# Tuning a helical minibinder against a DUF4365 protein

The starting design is a 65-residue minibinder that lays two helices against its target, a DUF4365 domain-containing protein from Flavobacteriaceae. All structures and binding effects described here are model predictions, not experimental results.

Target sequence: MNLPIRDRNRILESKSLLFFRNNIPENWTTTVPDDDYGVDLIVNIFEGKHPAYDFEIQLKASENSIVCDFEKATLKLSTYNYLVSRLHVIMLVKYCEEEKEGYWILLSSVSKPNQENNTFTVNIPKINKLSTIDWSTVKAYIKEVVDYKLCAGEEFRNRIKQE

Starting binder: NFTEEELDVLKQMEEVLHLMRVAVRNYEENGSSGKREKKFIRFMKAQSEYLSMLIKEFEELRRKR

The two are predicted to dock like this:
Amino acid sequence: MNLPIRDRNRILESKSLLFFRNNIPENWTTTVPDDDYGVDLIVNIFEGKHPAYDFEIQLKASENSIVCDFEKATLKLSTYNYLVSRLHVIMLVKYCEEEKEGYWILLSSVSKPNQENNTFTVNIPKINKLSTIDWSTVKAYIKEVVDYKLCAGEEFRNRIKQE
Amino acid sequence: NFTEEELDVLKQMEEVLHLMRVAVRNYEENGSSGKREKKFIRFMKAQSEYLSMLIKEFEELRRKR
Repeated sequence: MNLPIRDRNRILESKSLLFFRNNIPENWTTTVPDDDYGVDLIVNIFEGKHPAYDFEIQLKASENSIVCDFEKATLKLSTYNYLVSRLHVIMLVKYCEEEKEGYWILLSSVSKPNQENNTFTVNIPKINKLSTIDWSTVKAYIKEVVDYKLCAGEEFRNRIKQE
Repeated sequence: NFTEEELDVLKQMEEVLHLMRVAVRNYEENGSSGKREKKFIRFMKAQSEYLSMLIKEFEELRRKR
């Protein structure tokens, strides 16, 4: 009797999600968004029992790791263009099953791709490990970005009122 | 005058420095403890190593010119 073979990519995807969720603070939550254009997870940051901020994750996974100072993740140009158009901070994460480790980079640190190519490769420094990330600093960074955007919006509205 | 590759590395350096600045401010504002201090130092060491890699990359790009 032939049985369906479970897709190894789906298993790997599930492992990467579990790894990521196990490596964020216990009081933070994740949401899988309905859209499938490039945001794989929304991370909700809590201050006490109150949700305060969020940021978004593009999650990649592989069975094998690369023996060098960088991991690599391939993105479609369309995915990149979508992600950079969002007002949220985007973190790109690459999970490597062989090492049972995730590597991270902020999308703002990623080089602008050549718009003539359909895909491009992001180098993710292997020193940026999820297992040793300082989530308190990530939270502080997200807060700074959000506060800056809120201040810019308020300045714009005040200038319109003064016209 | 900088090439696109050189500007890209400089941008990455700026992002690393921004994260390090945030880390220092966050540590000062939240007070120290043994656990927070260990995390702060480990994070700063990691970013310092990455910054060193970026500086070496920039130096290499300039040498090829």

Binder helix 1 runs from target S108, across the hydrophobic W104 and L106, to a target helix carrying S136, T137, A140, Y141 and E144. Binder H18 hydrogen-bonds to target E144, and binder R25 forms a salt bridge with it. Helix 2 sets F43 against target W104 and follows the target from D134 back to P125.

Mutations always refer to the binder. Each variant is built on and compared with the baseline, the best design so far.

## 1. R42Q/Y50F

Both mutations lie in helix 2, where R42 rests on target T132 and Y50 on target P125. The pair is predicted to be beneficial and becomes the baseline.

Q42 stays on T132, while F50 adds target I105 and S109 to its P125 contact. Binder K39 gains a hydrogen bond to the target's I133 backbone. Losing the hydroxyl may let the ring settle into a largely nonpolar site, though either mutation could be responsible.

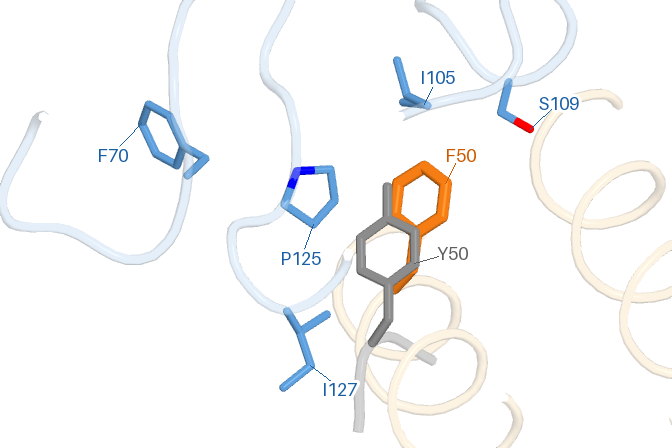
Y50F with target F70, I105, S109, P125 and I127; in the close-ups, the old side chain is gray, the new one orange and the target's residues blue. Dashes in these pictures mark polar contacts in a single prediction; a bond that most other predictions lack is treated as absent in the text.

## 2. L19I/M53S

L19, in helix 1, sits against target W104, L106 and Y141; M53, in helix 2, now only grazes target P125. The change is predicted to be neutral, so the baseline stays.

I19 keeps only Y141, S53 makes no lasting contact, and binder Q12 picks up target V110 and S111. A similarly sized hydrophobe seems tolerable at position 19, although gains and losses may be cancelling.

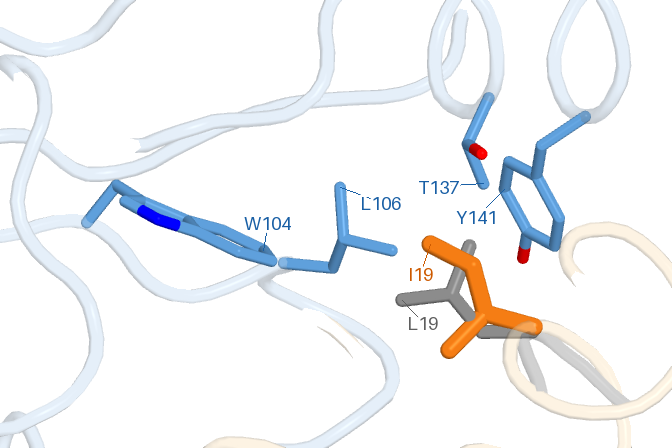
L19I with target W104, L106, T137 and Y141.

## 3. V22S

V22, in helix 1, lies against target A140 and Y141. With serine here, computed binding goes down sharply.

S22 still touches Y141 and hydrogen-bonds to target E144, but leaves A140. Elsewhere, binder E15 gains a hydrogen bond to Y141 and binder E49 loses target I127. The new polar bonds apparently cannot replace valine's snug nonpolar fit.

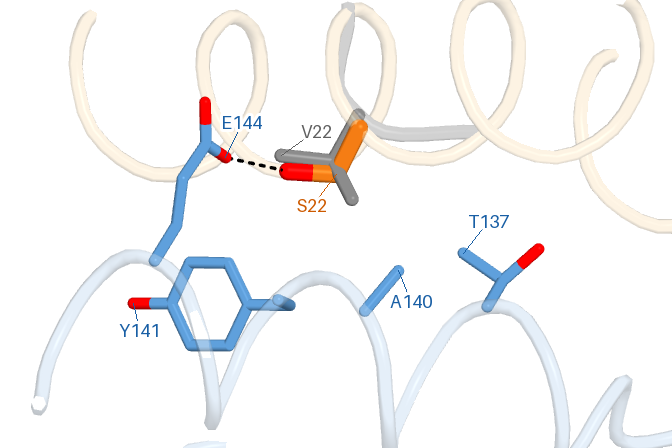
V22S with target T137, A140, Y141 and E144.

## 4. V22L/Q47E

This variant lengthens the valine facing target A140 and Y141, and puts a charge on helix 2's Q47, which hydrogen-bonds to target N128. It comes out far behind in the prediction.

The binder can no longer be placed reliably, so new contacts are unknown. Leucine may crowd valine's space, or glutamate may miss the hydrogen-bond donor that glutamine provides.

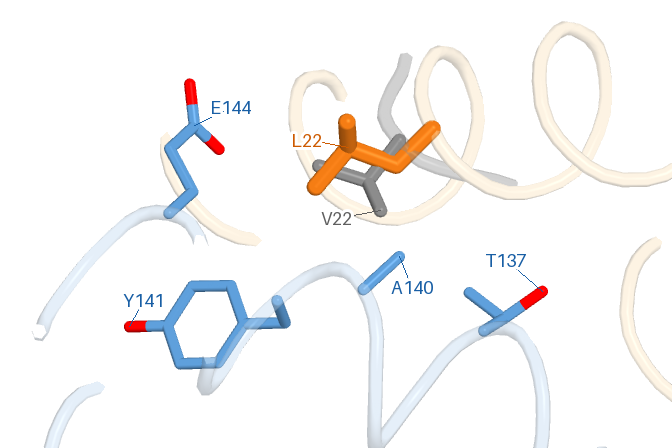
V22L with target T137, A140, Y141 and E144.

## 5. R36M/Q47W

In helix 2, R36 brushes target S136, and Q47 bonds to target N128. Replacing both is predicted to be strongly deleterious.

No dependable binding arrangement emerges. The bulky tryptophan is a plausible cause, since a second variant altering Q47 has now fared poorly, but neither tests that position alone.

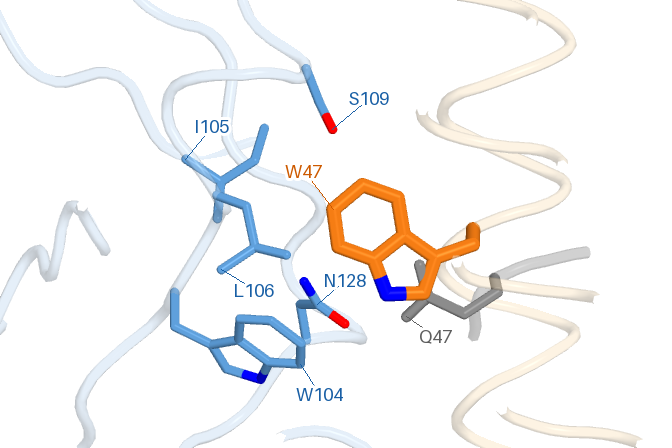
Q47W with target W104, I105, L106, S109 and N128.

## 6. E49P

E49 leans on target I127 from within helix 2. With proline in its place, the modelled interface deteriorates severely, and the binder's position becomes uncertain.

Proline lacks the backbone NH needed for helical hydrogen bonding. It probably distorts the helix that also presents binder Q47 and F50 to the target.

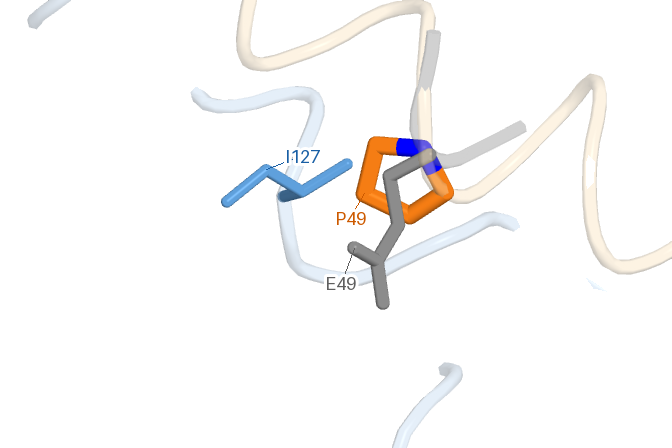
E49P, laid onto the earlier design's pose, with target I127.

## 7. V16N/L19W

In helix 1, V16 skims target S109, while L19 meets target W104, L106 and Y141. Computed binding falls steeply for this pair.

N16 has no persistent partner. W19 keeps leucine's contacts and adds target T137 and V138, yet binder E15 loses target S108, Q47 loses its bond to target N128, and F50 loses target I105. E15 does gain a bond to Y141. The large ring may wedge the binder out of position, although V16N could also contribute. More contacts at one residue need not mean a better interface.

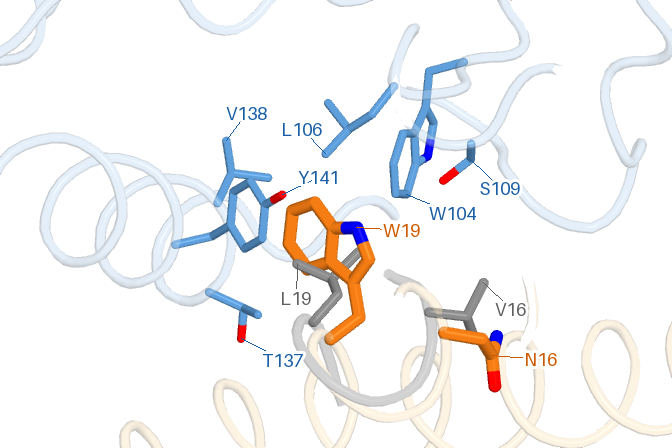
L19W and V16N with target W104, L106, S109, T137, V138 and Y141.

## 8. N26Y/M53I

N26, in helix 1, hydrogen-bonds to target S136 and touches A140; M53 has only glancing contact with target P125. The variant is predicted to be deleterious.

Y26 still bonds to S136 and rests against it, but gives up A140. I53 reaches target F70, and binder K39 loses its bond to the target's I133 backbone. Those losses may outweigh the gains, though the mutations cannot be judged separately.

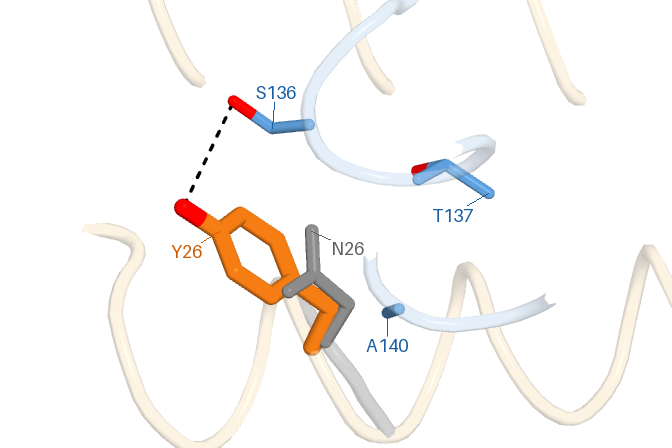
N26Y with target S136, T137 and A140.

## 9. E15D/L19N

In helix 1, E15 lies against target S108, a turn away from L19 and its target partners W104, L106 and Y141. The modelled interface deteriorates greatly, leaving no trustworthy placement.

Asparagine would bring a polar amide into a hydrophobic patch, which is a likely cost. Both new residues also favor helices less than those they replace.

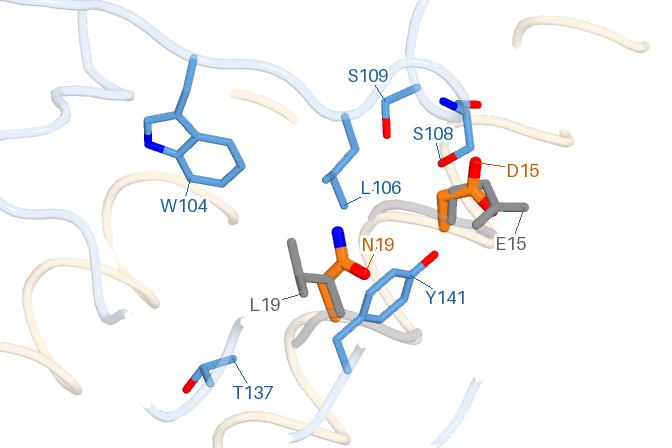
L19N and E15D, laid onto the earlier design's pose, with target W104, L106, S108, S109, T137 and Y141.

## 10. F43M/E49P

In helix 2, F43 contacts target W104, D134 and T137, and E49 contacts target I127. This combination lands far behind in the prediction, without a reliable bound arrangement.

E49P alone already does this, so the result says little about methionine at position 43.

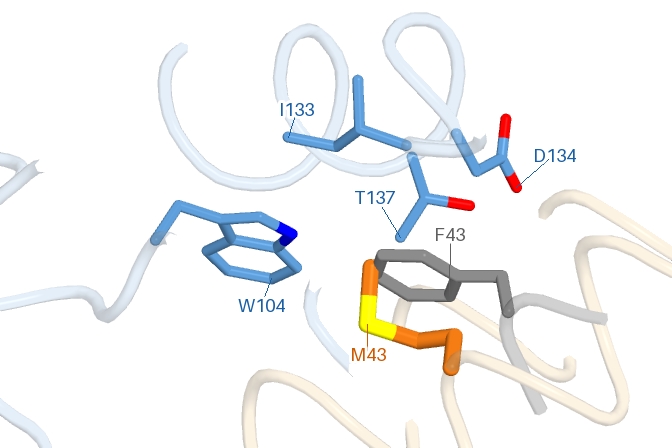
F43M with target W104, I133, D134 and T137.

## 11. N30Q

N30, in helix 1, sits just within reach of target S136. Lengthening it to glutamine leaves computed binding about level, and the baseline stands.

Q30 hydrogen-bonds to S136, and binder E15 to target Y141. A bond at the exposed rim probably earns little because water offers a similar one.

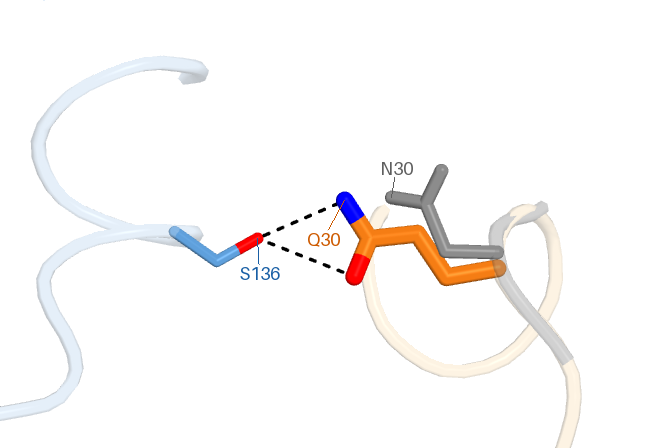
N30Q with target S136.

## 12. D8E/L19Q

In helix 1, D8 touches target K112 and hydrogen-bonds to its backbone, while L19 covers target W104, L106 and Y141. The pair is predicted to be highly deleterious.

The model cannot settle on how this variant binds. As with L19N, a polar group in the hydrophobic patch is a reasonable suspect, but D8E may share the blame.

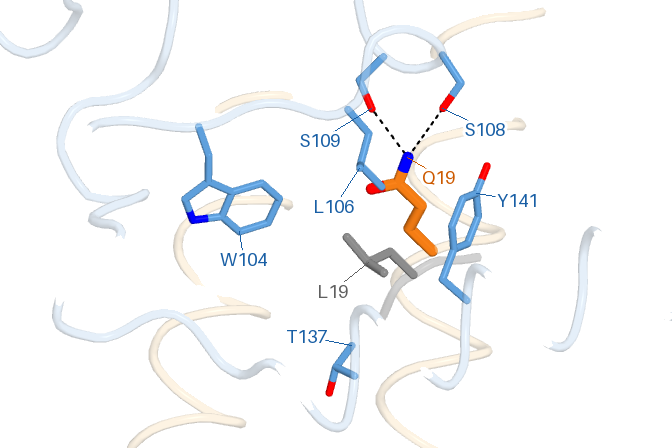
L19Q with target W104, L106, S108, S109, T137 and Y141.

## 13. A23S

A23, in helix 1, rests on target T137. Serine is predicted to be neutral and is not carried forward.

S23 keeps the contact and adds a hydrogen bond to T137. That bond may only repay the cost of stripping water from the hydroxyl.

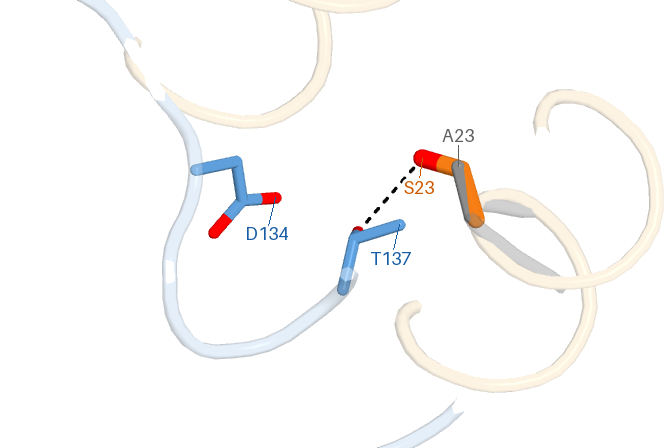
A23S with target D134 and T137.

## 14. N30V

The asparagine on the fringe of target S136 now becomes valine. The modelled interface is essentially as good as before, and the baseline is kept.

V30 is equally marginal, while binder Q12 gains contact with target S111. With glutamine and valine both tolerated, position 30 appears to matter little.

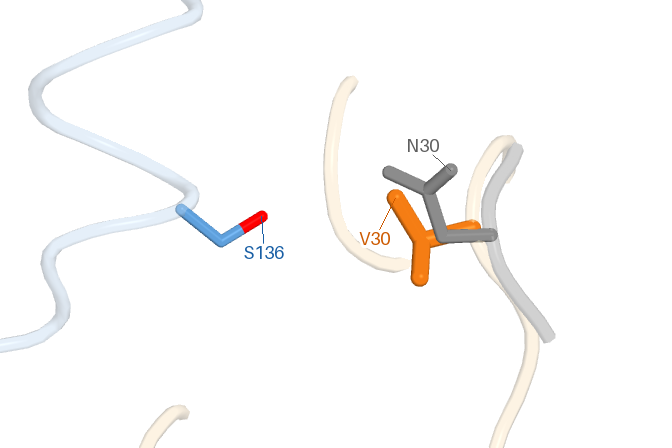
N30V with target S136.

## 15. Q12N/V22K

In helix 1, Q12 touches target S109, and V22 touches target A140 and Y141. Computed binding drops heavily, and no credible placement remains.

Lysine might in principle reach target E144, but it is long and charged for this nonpolar spot. Every replacement of V22 has fared poorly, suggesting a need for compact hydrophobic shape, though only serine was tested alone.

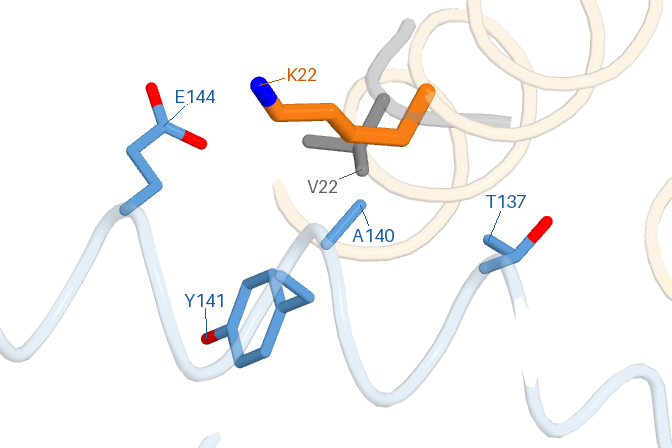
V22K with target T137, A140, Y141 and E144.

## 16. E15F/Q42T

E15, in helix 1, contacts target S108; Q42, in helix 2, contacts target T132. This variant comes out ahead in the prediction and becomes the baseline.

F15 spans target L106, S108, S109 and Y141, while T42 stays on T132. Binder D8 loses its hold on target K112, and binder F50 loses target S109. The ring plausibly extends the hydrophobic cluster around binder L19, although a contribution from Q42T cannot be excluded.

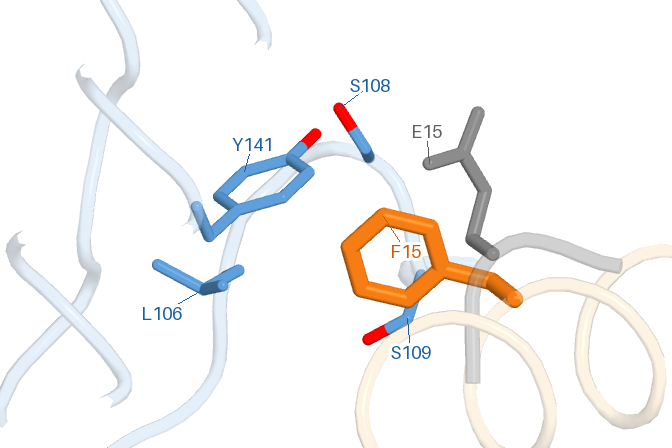
E15F with target L106, S108, S109 and Y141.

## 17. K11R

K11, in helix 1, initially bonded to the target's S108 backbone but has no stable partner in the current baseline. With arginine, the modelled interface improves, and the mutation is kept.

R11 hydrogen-bonds to the backbone of target S108 and V110 and lies against target K112. Binder D8 regains its contact and backbone bond with K112, and binder Q12 touches target S111. Arginine's guanidinium can donate to several carbonyls at once, which seems to outweigh the nearby positive charge of K112.

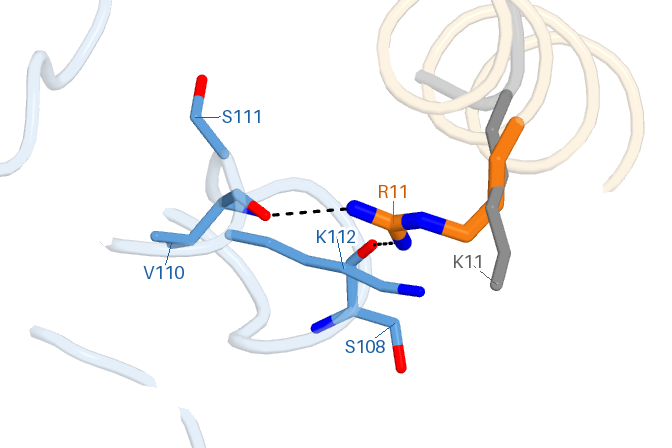
K11R with target S108, V110, S111 and K112.

## The resulting design

Variant 17 is the best overall, carrying K11R/E15F/R42T/Y50F relative to the start. It comes out far ahead of the starting design in the prediction, with a confidently modelled interface.

Final binder: NFTEEELDVLRQMEFVLHLMRVAVRNYEENGSSGKREKKFITFMKAQSEFLSMLIKEFEELRRKR

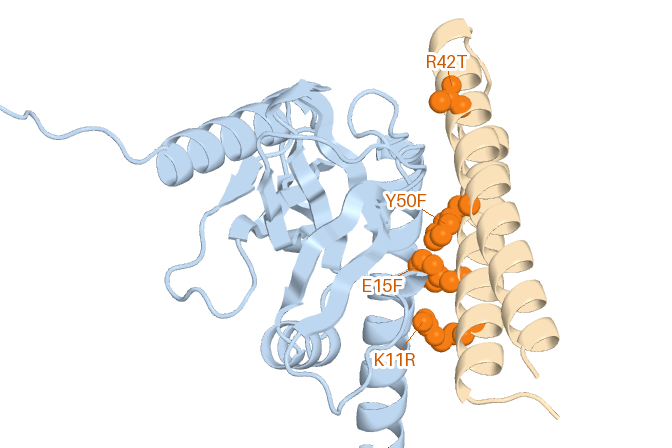
The final complex, with the target pale blue, the binder pale orange and the side chains that differ from the start as orange spheres.

## What this target wants

The predictions favor a hydrophobic stripe along binder helix 1: phenylalanine at 15 and a medium aliphatic residue at 19 over target L106 and Y141, then valine at 22 against target A140 and Y141. On helix 2, the favored design sets F43 against target W104 and F50 against target I105 and P125.

Polar contacts frame this core. Arginine is preferred to lysine at binder position 11, where it reaches the target's backbone. The best design also keeps binder D8 bonded to target K112, H18 and R25 to target E144, N26 to target S136, K39 to target I133 and Q47 to target N128, though none of these was tested alone. Extra hydrogen bonds from binder positions 23 and 30 bring no predicted gain.

The predictions argue most directly against serine at binder position 22 and proline at 49. Paired mutations also caution against polar or very bulky residues at 19, longer side chains at 22, and replacing Q47.